# Side-chain replacements in a minibinder against a DUF5405 protein

The target is the DUF5405 domain-containing protein from Desulfitobacterium.

Target sequence: MRIDINEKYCITSDEYQYILNTKFVSNGKKTKGQEELKVVAYCSDLNHCLKELVKRQIRESDCISLRDVVKRIEEIRSEINRTINF

Starting binder sequence: HHRIRFSDLSPRQQRLFRRVMDRILDRLIMPLLKGKSKKELLKIAEEVIREIRKDLKKLRDPLLERFFEQNAIELREVIRELN

Backbone model:
Amino acid sequence: MRIDINEKYCITSDEYQYILNTKFVSNGKKTKGQEELKVVAYCSDLNHCLKELVKRQIRESDCISLRDVVKRIEEIRSEINRTINF
Amino acid sequence: HHRIRFSDLSPRQQRLFRRVMDRILDRLIMPLLKGKSKKELLKIAEEVIREIRKDLKKLRDPLLERFFEQNAIELREVIRELN
Repeated sequence: MRIDINEKYCITSDEYQYILNTKFVSNGKKTKGQEELKVVAYCSDLNHCLKELVKRQIRESDCISLRDVVKRIEEIRSEINRTINF
Repeated sequence: HHRIRFSDLSPRQQRLFRRVMDRILDRLIMPLLKGKSKKELLKIAEEVIREIRKDLKKLRDPLLERFFEQNAIELREVIRELN
């Protein structure tokens, strides 16, 4: 199963766990230009995975105030809600 | 009004404040994602603000305490502005 959250992140799952991934375009000799996934976190449930997604995006967003953090979370919630009914 | 900027903090103070932000995130991410009411969000915010204030007082760092309190006011304001 795969759920694309935005341009950078997707969530995959197997029988046992949820996996938070970043997406990137390969620069390898045989795979150049193809999308590849890099594992960011292994999560026991979807809530943990979504929490890690939000925390990572907050760290990336150069937020230096709590106001900016909350605004960013609401943006991420909108992205999640377009793909997951939460 | 003398608003304290994040850049006014020392590197140590900045690192400590990033840990403060992480504590607040840990308490508020799921309630925010789940769309909890403003009343519930404010209750959670006040609980975590009180806990952090107690810990920051132990550091005896007035600039960091004032910066935190400035941000706590903004946190309450932005929660009231939701929806």

All structures are computed models, and the effects on binding are estimates that no experiment has tested.

## Design 1: Alanine in place of Val78

Val78, in the binder's third helix, rests against the target's Arg67, Val70 and Lys71. With alanine in its place, predicted affinity rises sharply, and this becomes the working design.

Ala78 still meets target Arg67 and Val70 but no longer reaches Lys71. Elsewhere, binder Phe17 gains contact with target Leu66, and the backbone of binder Leu32 forms a hydrogen bond to target Arg77. Valine's branched side chain may have held the surfaces slightly apart, and alanine also suits a helix better.

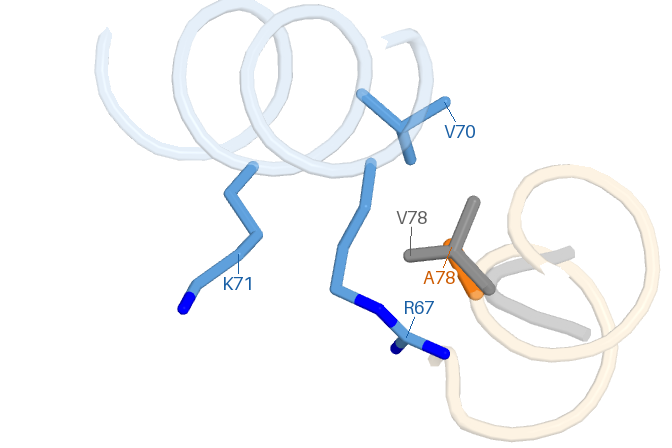
Alanine (orange) in place of binder Val78 (gray), with target Arg67, Val70 and Lys71 in blue. Only one of the repeated predictions is pictured each time, with dashes for its possible hydrogen bonds; the text counts only contacts that most of the models share.

## Design 2: Phenylalanine in place of Asn71

The binder's third-helix Asn71 touches target Ser65 and Leu66 and forms a hydrogen bond to the Leu66 backbone. The phenylalanine design comes out far behind the working design in the prediction, so asparagine stays.

The ring touches target Leu66 but cannot make the hydrogen bond. Despite some new contacts elsewhere, binder Phe17 and Ile24 lose target Leu66, and binder Phe6 loses target Ile64. The replacement probably both removes a polar anchor and crowds its neighbors.

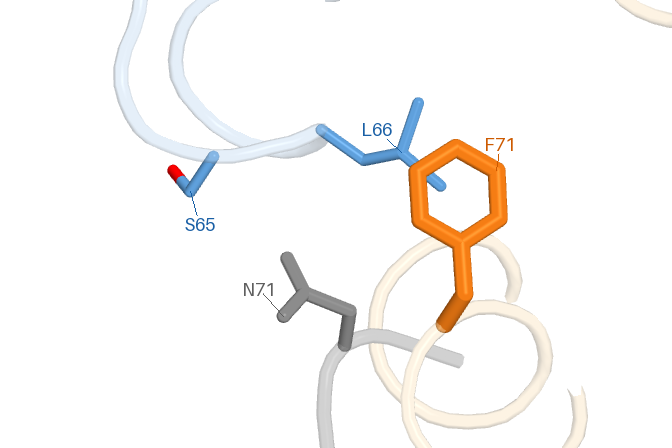
Phenylalanine in place of binder Asn71, beside target Ser65 and Leu66.

## Design 3: Histidine in place of Leu32

In the binder's first helix, Leu32 lies against target Ile73 while its backbone hydrogen-bonds to target Arg77. Histidine leaves predicted affinity about the same and is not carried forward.

His32 keeps the contact with target Ile73 and forms a hydrogen bond to target Glu74, but the backbones of binder residues 32 and 33 lose their bonds to target Arg77. The polar gain and losses may roughly cancel.

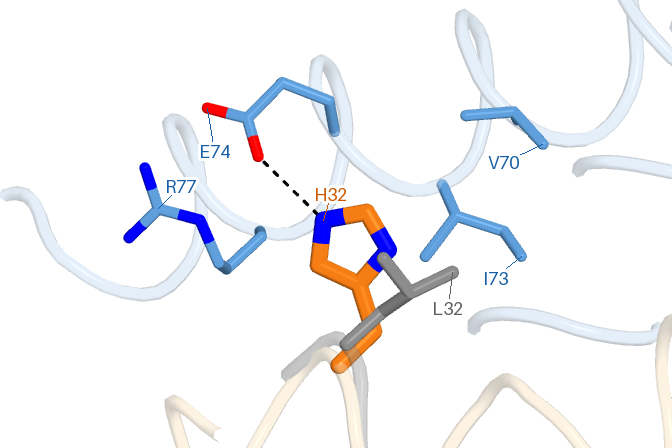
Histidine in place of binder Leu32, with target Val70, Ile73, Glu74 and Arg77.

## Design 4: Tyrosine in place of Phe6

Phe6 sits in a binder loop and touches target Ile64. Tyrosine is expected neither to help nor to hurt, and the working design keeps phenylalanine.

Tyr6 meets the same isoleucine. The aromatic ring common to both residues probably supplies the contact, with the added hydroxyl contributing little.

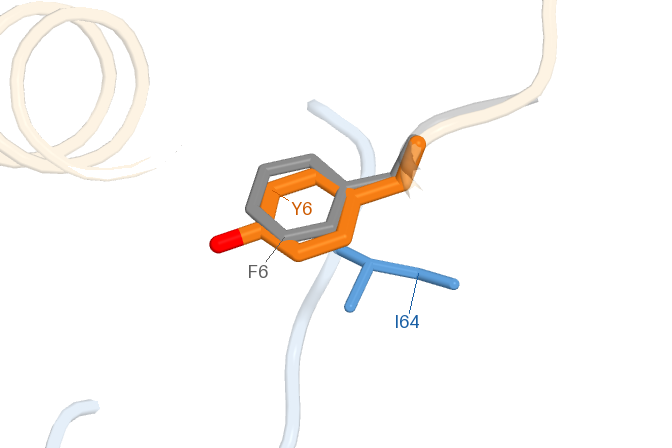
Tyrosine in place of binder Phe6, next to target Ile64.

## Design 5: Serine in place of Ile29

Ile29, on the binder's first helix, contacts the target's Lys51, Val54 and Lys55. The serine design comes out about level in the prediction and is set aside.

The small, polar serine only grazes target Lys51, Val54 and Ile73. Binder Leu33 gains contact with target Ile73, while binder Leu32 loses its backbone bond to target Arg77. Isoleucine's bulk appears dispensable, even though it sits within the interface.

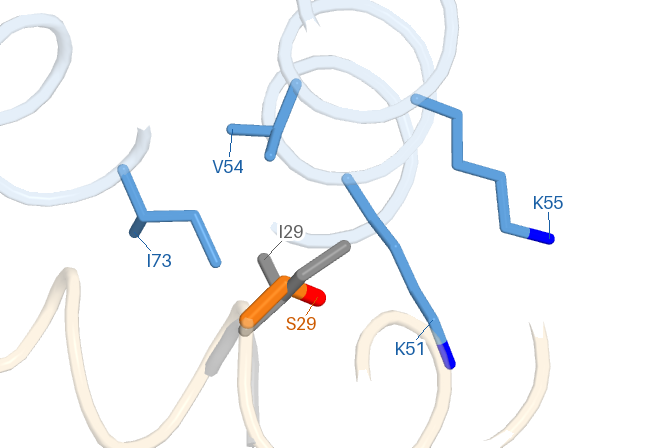
Serine in place of binder Ile29, with target Lys51, Val54, Lys55 and Ile73.

## Design 6: Tyrosine in place of Ile29

The same binder isoleucine, lying against target Lys51, Val54 and Lys55, now gives way to a large aromatic residue. This replacement is predicted to diminish binding, so Ile29 remains.

Tyr29 touches target Lys51 and Val54 but not Lys55. Binder Asp22 gains a salt bridge to target Arg59, and binder Leu32 loses its backbone bond to target Arg77. That bond also disappears with serine, at no evident cost, so an awkward fit of the ring is the likelier cause.

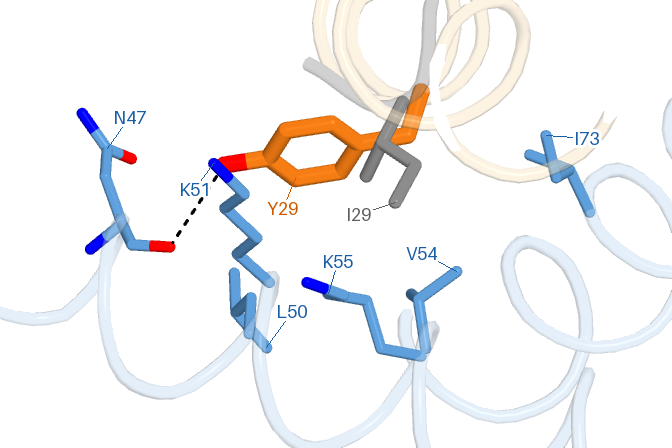
Tyrosine in place of binder Ile29, among target residues including Lys51, Val54 and Lys55.

## Design 7: Lysine in place of Glu74

The binder's Glu74, in its third helix, lies alongside target Arg67. Predicted affinity falls with lysine here, and the glutamate is retained.

Lys74 makes only marginal contact with that arginine, and binder Glu77 loses its salt bridge to it. Binder Phe17 also parts from target Leu66, and binder Leu25 from target Ile73. Turning a negative charge positive beside an arginine probably introduces repulsion that unsettles the wider interface.

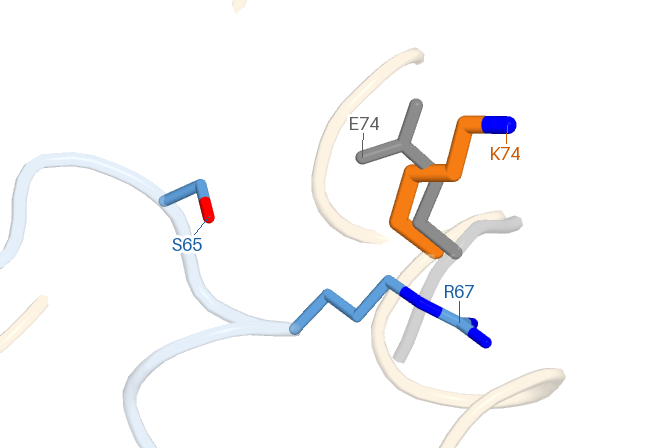
Lysine in place of binder Glu74, near target Ser65 and Arg67.

## Design 8: Tryptophan in place of Leu32

Binder Leu32, with its side chain on target Ile73 and its backbone bonded to target Arg77, is exchanged for the largest amino acid. Predicted binding is essentially unchanged, and leucine stays.

Trp32 spans target Val70 and Ile73 and hydrogen-bonds to target Glu74. As with histidine, the backbone bonds from binder residues 32 and 33 to target Arg77 disappear. The position seems to have room for rings without profiting from them.

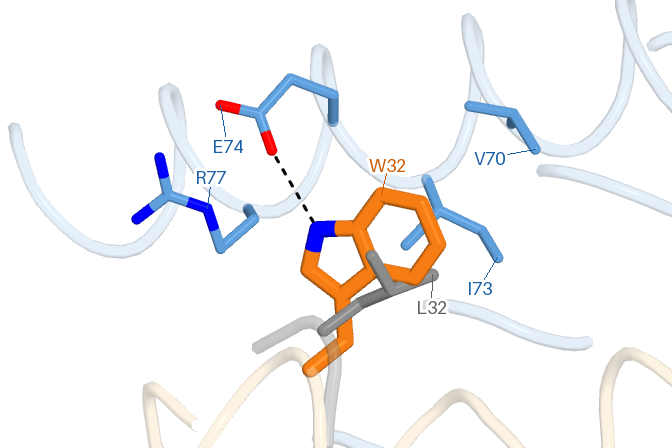
Tryptophan in place of binder Leu32, with target Val70, Ile73, Glu74 and Arg77.

## Design 9: Isoleucine in place of Leu33

The binder's first-helix Leu33 nestles among target Leu50, Val54, Arg77 and Phe86, with a backbone hydrogen bond to that arginine. Isoleucine makes little difference to predicted affinity and is not adopted.

Ile33 keeps the hydrogen bond and touches target Val54, Ile73 and Arg77. A hydrophobic side chain of equal size can apparently do the same job with somewhat different partners.

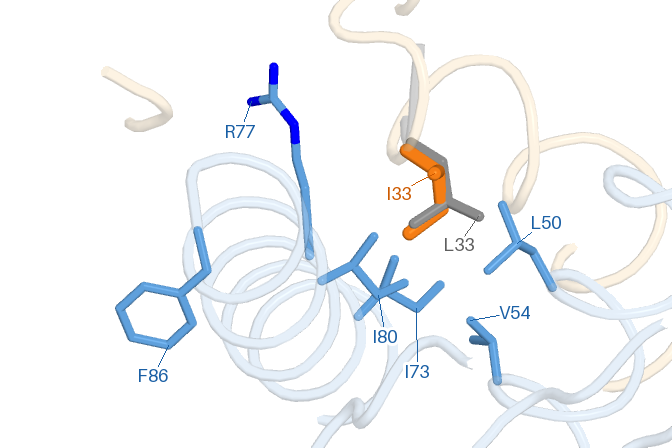
Isoleucine in place of binder Leu33, with target Leu50, Val54, Ile73, Arg77, Ile80 and Phe86.

## Design 10: Alanine in place of Leu25

Leu25 extends from the binder's first helix to target Ile58 and Ile73. Alanine is expected to enhance affinity, and it joins Ala78 in the new working design.

Ala25 itself only brushes target Ile58, Val69 and Ile73. However, binder Ile29 now reaches target Ile58 and Ile73, and binder Asp26 gains a salt bridge to target Lys51, although binder Leu33 loses its backbone bond to target Arg77. Removing bulk plausibly lets the helix settle so that neighboring residues fit better.

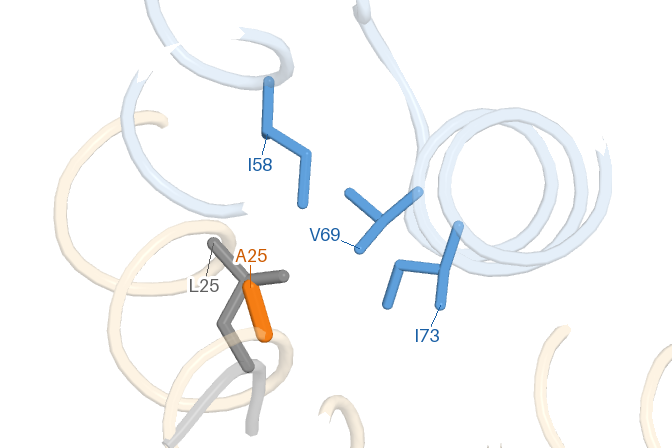
Alanine in place of binder Leu25, facing target Ile58, Val69 and Ile73.

## Design 11: Aspartate in place of Glu81

Glu81, at the end of the binder's third helix, forms a salt bridge with target Arg67. In the prediction, the aspartate design roughly ties with the new working design, which keeps glutamate.

Aspartate has the same charge but is a carbon shorter, and it scarcely reaches the arginine. This salt bridge may matter little because binder Glu77 pairs with the same residue.

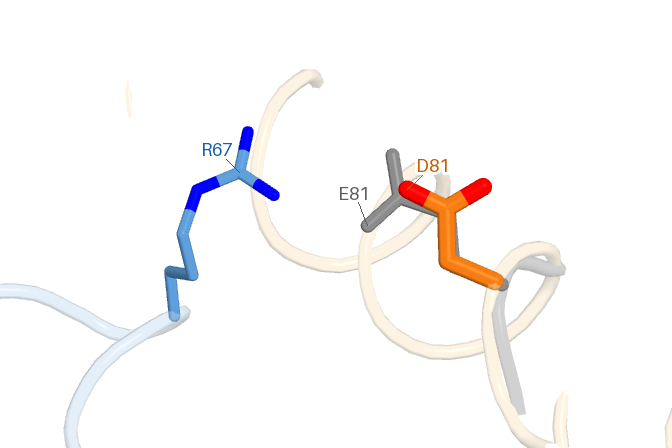
Aspartate in place of binder Glu81, near target Arg67.

## Design 12: Histidine in place of Lys34

Lys34, in the binder's first helix, makes only glancing contact with target Asn47. No appreciable change in binding is predicted with histidine, so lysine remains.

His34 forms a hydrogen bond to that asparagine, while binder Ile29 loses touch with target Ile58. A new hydrogen bond often yields little because both partners give up bonds to water, which may be the case here.

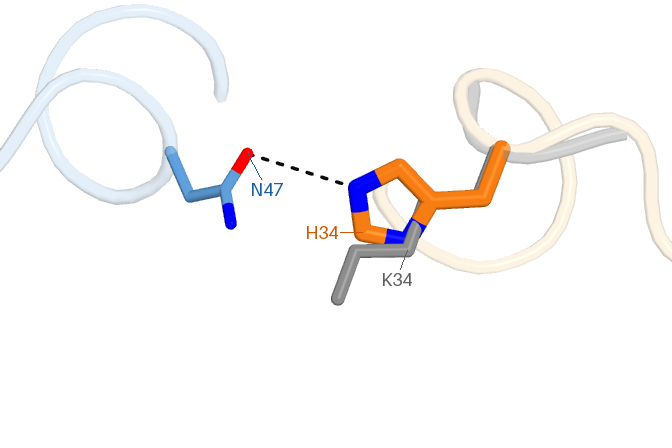
Histidine in place of binder Lys34, beside target Asn47.

## Design 13: Valine in place of Ile24

The binder's first-helix Ile24 leans on target Leu66. Predicted affinity holds steady with valine, and the working design is unchanged.

Val24 still reaches that leucine despite having one carbon fewer. The smaller branched, hydrophobic side chain seems sufficient for this contact.

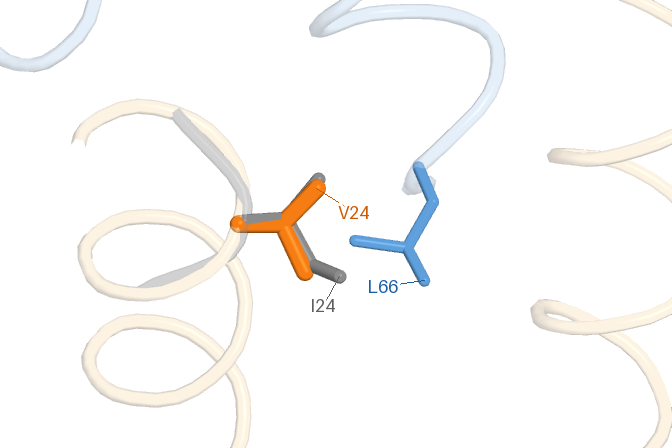
Valine in place of binder Ile24, next to target Leu66.

## Design 14: Arginine in place of Phe17

Phe17, in the binder's first helix, lies over target Ser65 and Leu66. Arginine is expected to reduce affinity greatly, so phenylalanine is kept.

Arg17 hydrogen-bonds to the backbone of target Ile64 but gives up the ring's contacts. Binder Phe6 also loses target Ile64, and binder Met21 loses target Cys63 and Val69. New contacts at binder Leu32 and Leu33 do not compensate. A charged side chain is probably a poor substitute in the hydrophobic cluster around target Leu66.

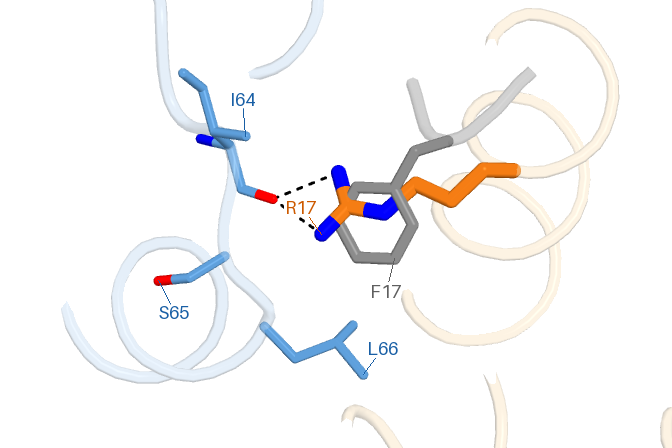
Arginine in place of binder Phe17, with target Ile64, Ser65 and Leu66.

## Design 15: Glutamate in place of Met21

From the binder's first helix, Met21 stretches along target Cys63, Ile64, Ser65, Leu66 and Val69. The glutamate design comes out neither ahead nor behind in the prediction and is not taken further.

Glu21 retains contact with target Cys63, Leu66 and Val69. Meanwhile, binder Arg18 gains a salt bridge to target Asp62 and a hydrogen bond to the backbone of target Cys63. These polar links may offset the lost packing.

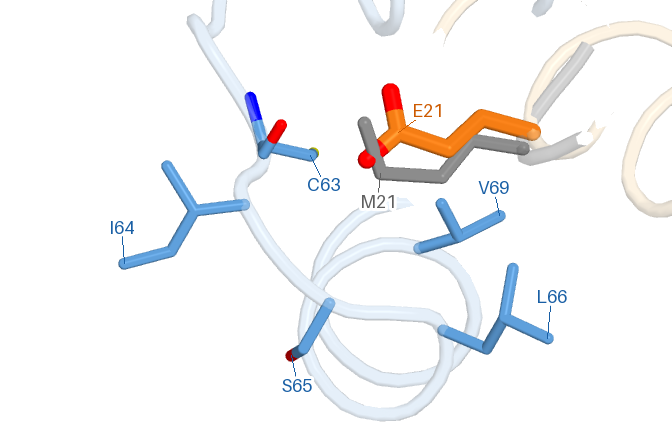
Glutamate in place of binder Met21, with target Cys63, Ile64, Ser65, Leu66 and Val69.

## Design 16: Alanine in place of Ile29

In the current working design, binder Ile29 touches target Lys51, Val54, Lys55, Ile58 and Ile73. Trimming it to alanine has little effect on predicted affinity, and isoleucine stays.

Ala29 keeps only target Val54. However, binder Ala25 now rests on target Ile58, binder Asp26 lies against target Lys51, and binder Leu33 regains its backbone bond to target Arg77. As with serine, neighbors seem able to make up for a smaller residue here.

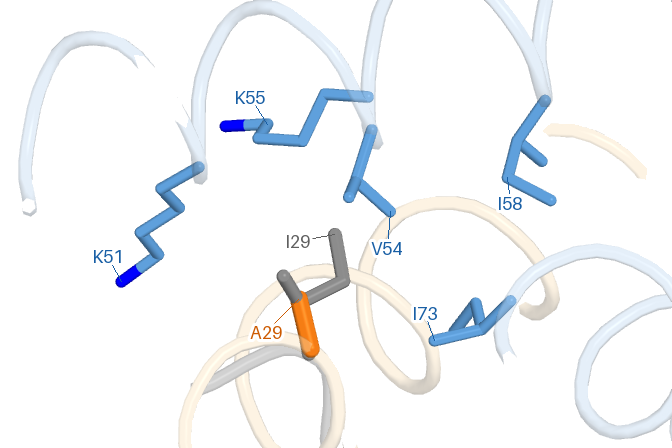
Alanine in place of binder Ile29, with target Lys51, Val54, Lys55, Ile58 and Ile73.

## Design 17: Asparagine in place of Asp26

Asp26, in the binder's first helix, forms salt bridges with target Lys51 and Lys55, plus a backbone hydrogen bond to that same Lys51. Binding is predicted to be much the same with asparagine, which is not carried forward.

The neutral Asn26 loses the salt bridges and keeps the backbone bond. Pairing with flexible lysines may be worth little when water can solvate them instead.

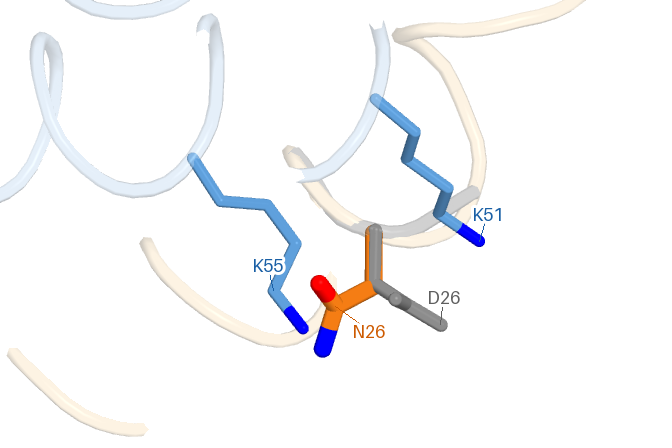
Asparagine in place of binder Asp26, near target Lys51 and Lys55.

## Design 18: Valine in place of Met21

Binder Met21, which contacts the target from Cys63 through Leu66 and at Val69, is exchanged for a short, branched residue. Predicted affinity hardly moves, and methionine remains.

Val21 reaches only target Val69, and binder Asn71 loses contact with target Ser65. In return, binder Glu74 touches target Arg67, and binder Arg18 pairs with target Asp62. That salt bridge appears with both replacements of Met21 and may help explain the tolerance.

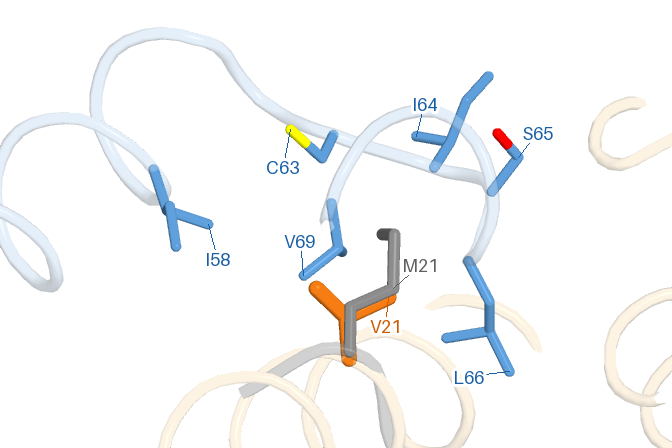
Valine in place of binder Met21, with target Ile58, Cys63, Ile64, Ser65, Leu66 and Val69.

## Design 19: Alanine in place of Leu33

Binder Leu33 now sits against target Arg77 and Ile80. Alanine here is expected to hurt binding severely, so leucine is retained.

Ala33 touches target Phe86 instead. Further along the helix, binder Ile29 loses target Lys55 and Ile58, and binder Met30 loses target Lys51. Since isoleucine is tolerated in an earlier working design, a sizable hydrophobic side chain here probably keeps this stretch of helix seated.

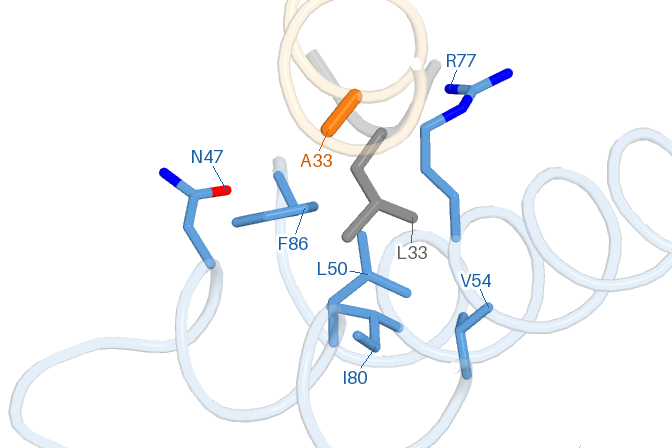
Alanine in place of binder Leu33, among target residues including Arg77, Ile80 and Phe86.

## The resulting binder

The best design overall is Design 10, with alanine in place of both Leu25 and Val78. It comes out far ahead of the starting binder in the prediction, and its interface is modeled with confidence.

Final binder sequence: HHRIRFSDLSPRQQRLFRRVMDRIADRLIMPLLKGKSKKELLKIAEEVIREIRKDLKKLRDPLLERFFEQNAIELREAIRELN

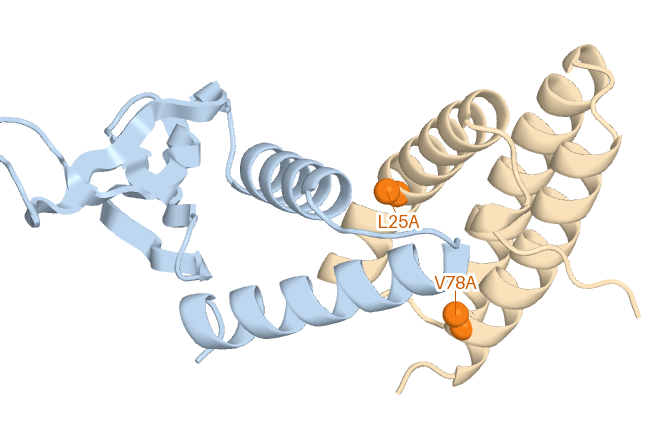
The final complex, with the target in pale blue, the binder in pale orange and the binder's Ala25 and Ala78 side chains as orange spheres.

## What this target wants from a binder

The predictions favor surrounding target Leu66 with an aromatic ring at binder position 17 and an asparagine at 71 that bonds to the target backbone. They also favor a substantial aliphatic residue, leucine or isoleucine, at binder position 33 near target Arg77. Alanine is preferred to the larger starting residues at binder positions 78 and 25, probably because it lets the helices fit more closely. Beside target Arg67, binder position 74 fares better acidic than basic.

Binder positions 6, 21, 24, 26, 32, 34 and 81 accept the individual replacements tried with little predicted change, even when a hydrogen bond or salt bridge comes or goes, and position 29 can be isoleucine or smaller. In the binder, the predictions argue against a bulky ring at 29 or 71, a positive charge at 17 or 74, and a side chain as short as alanine at 33.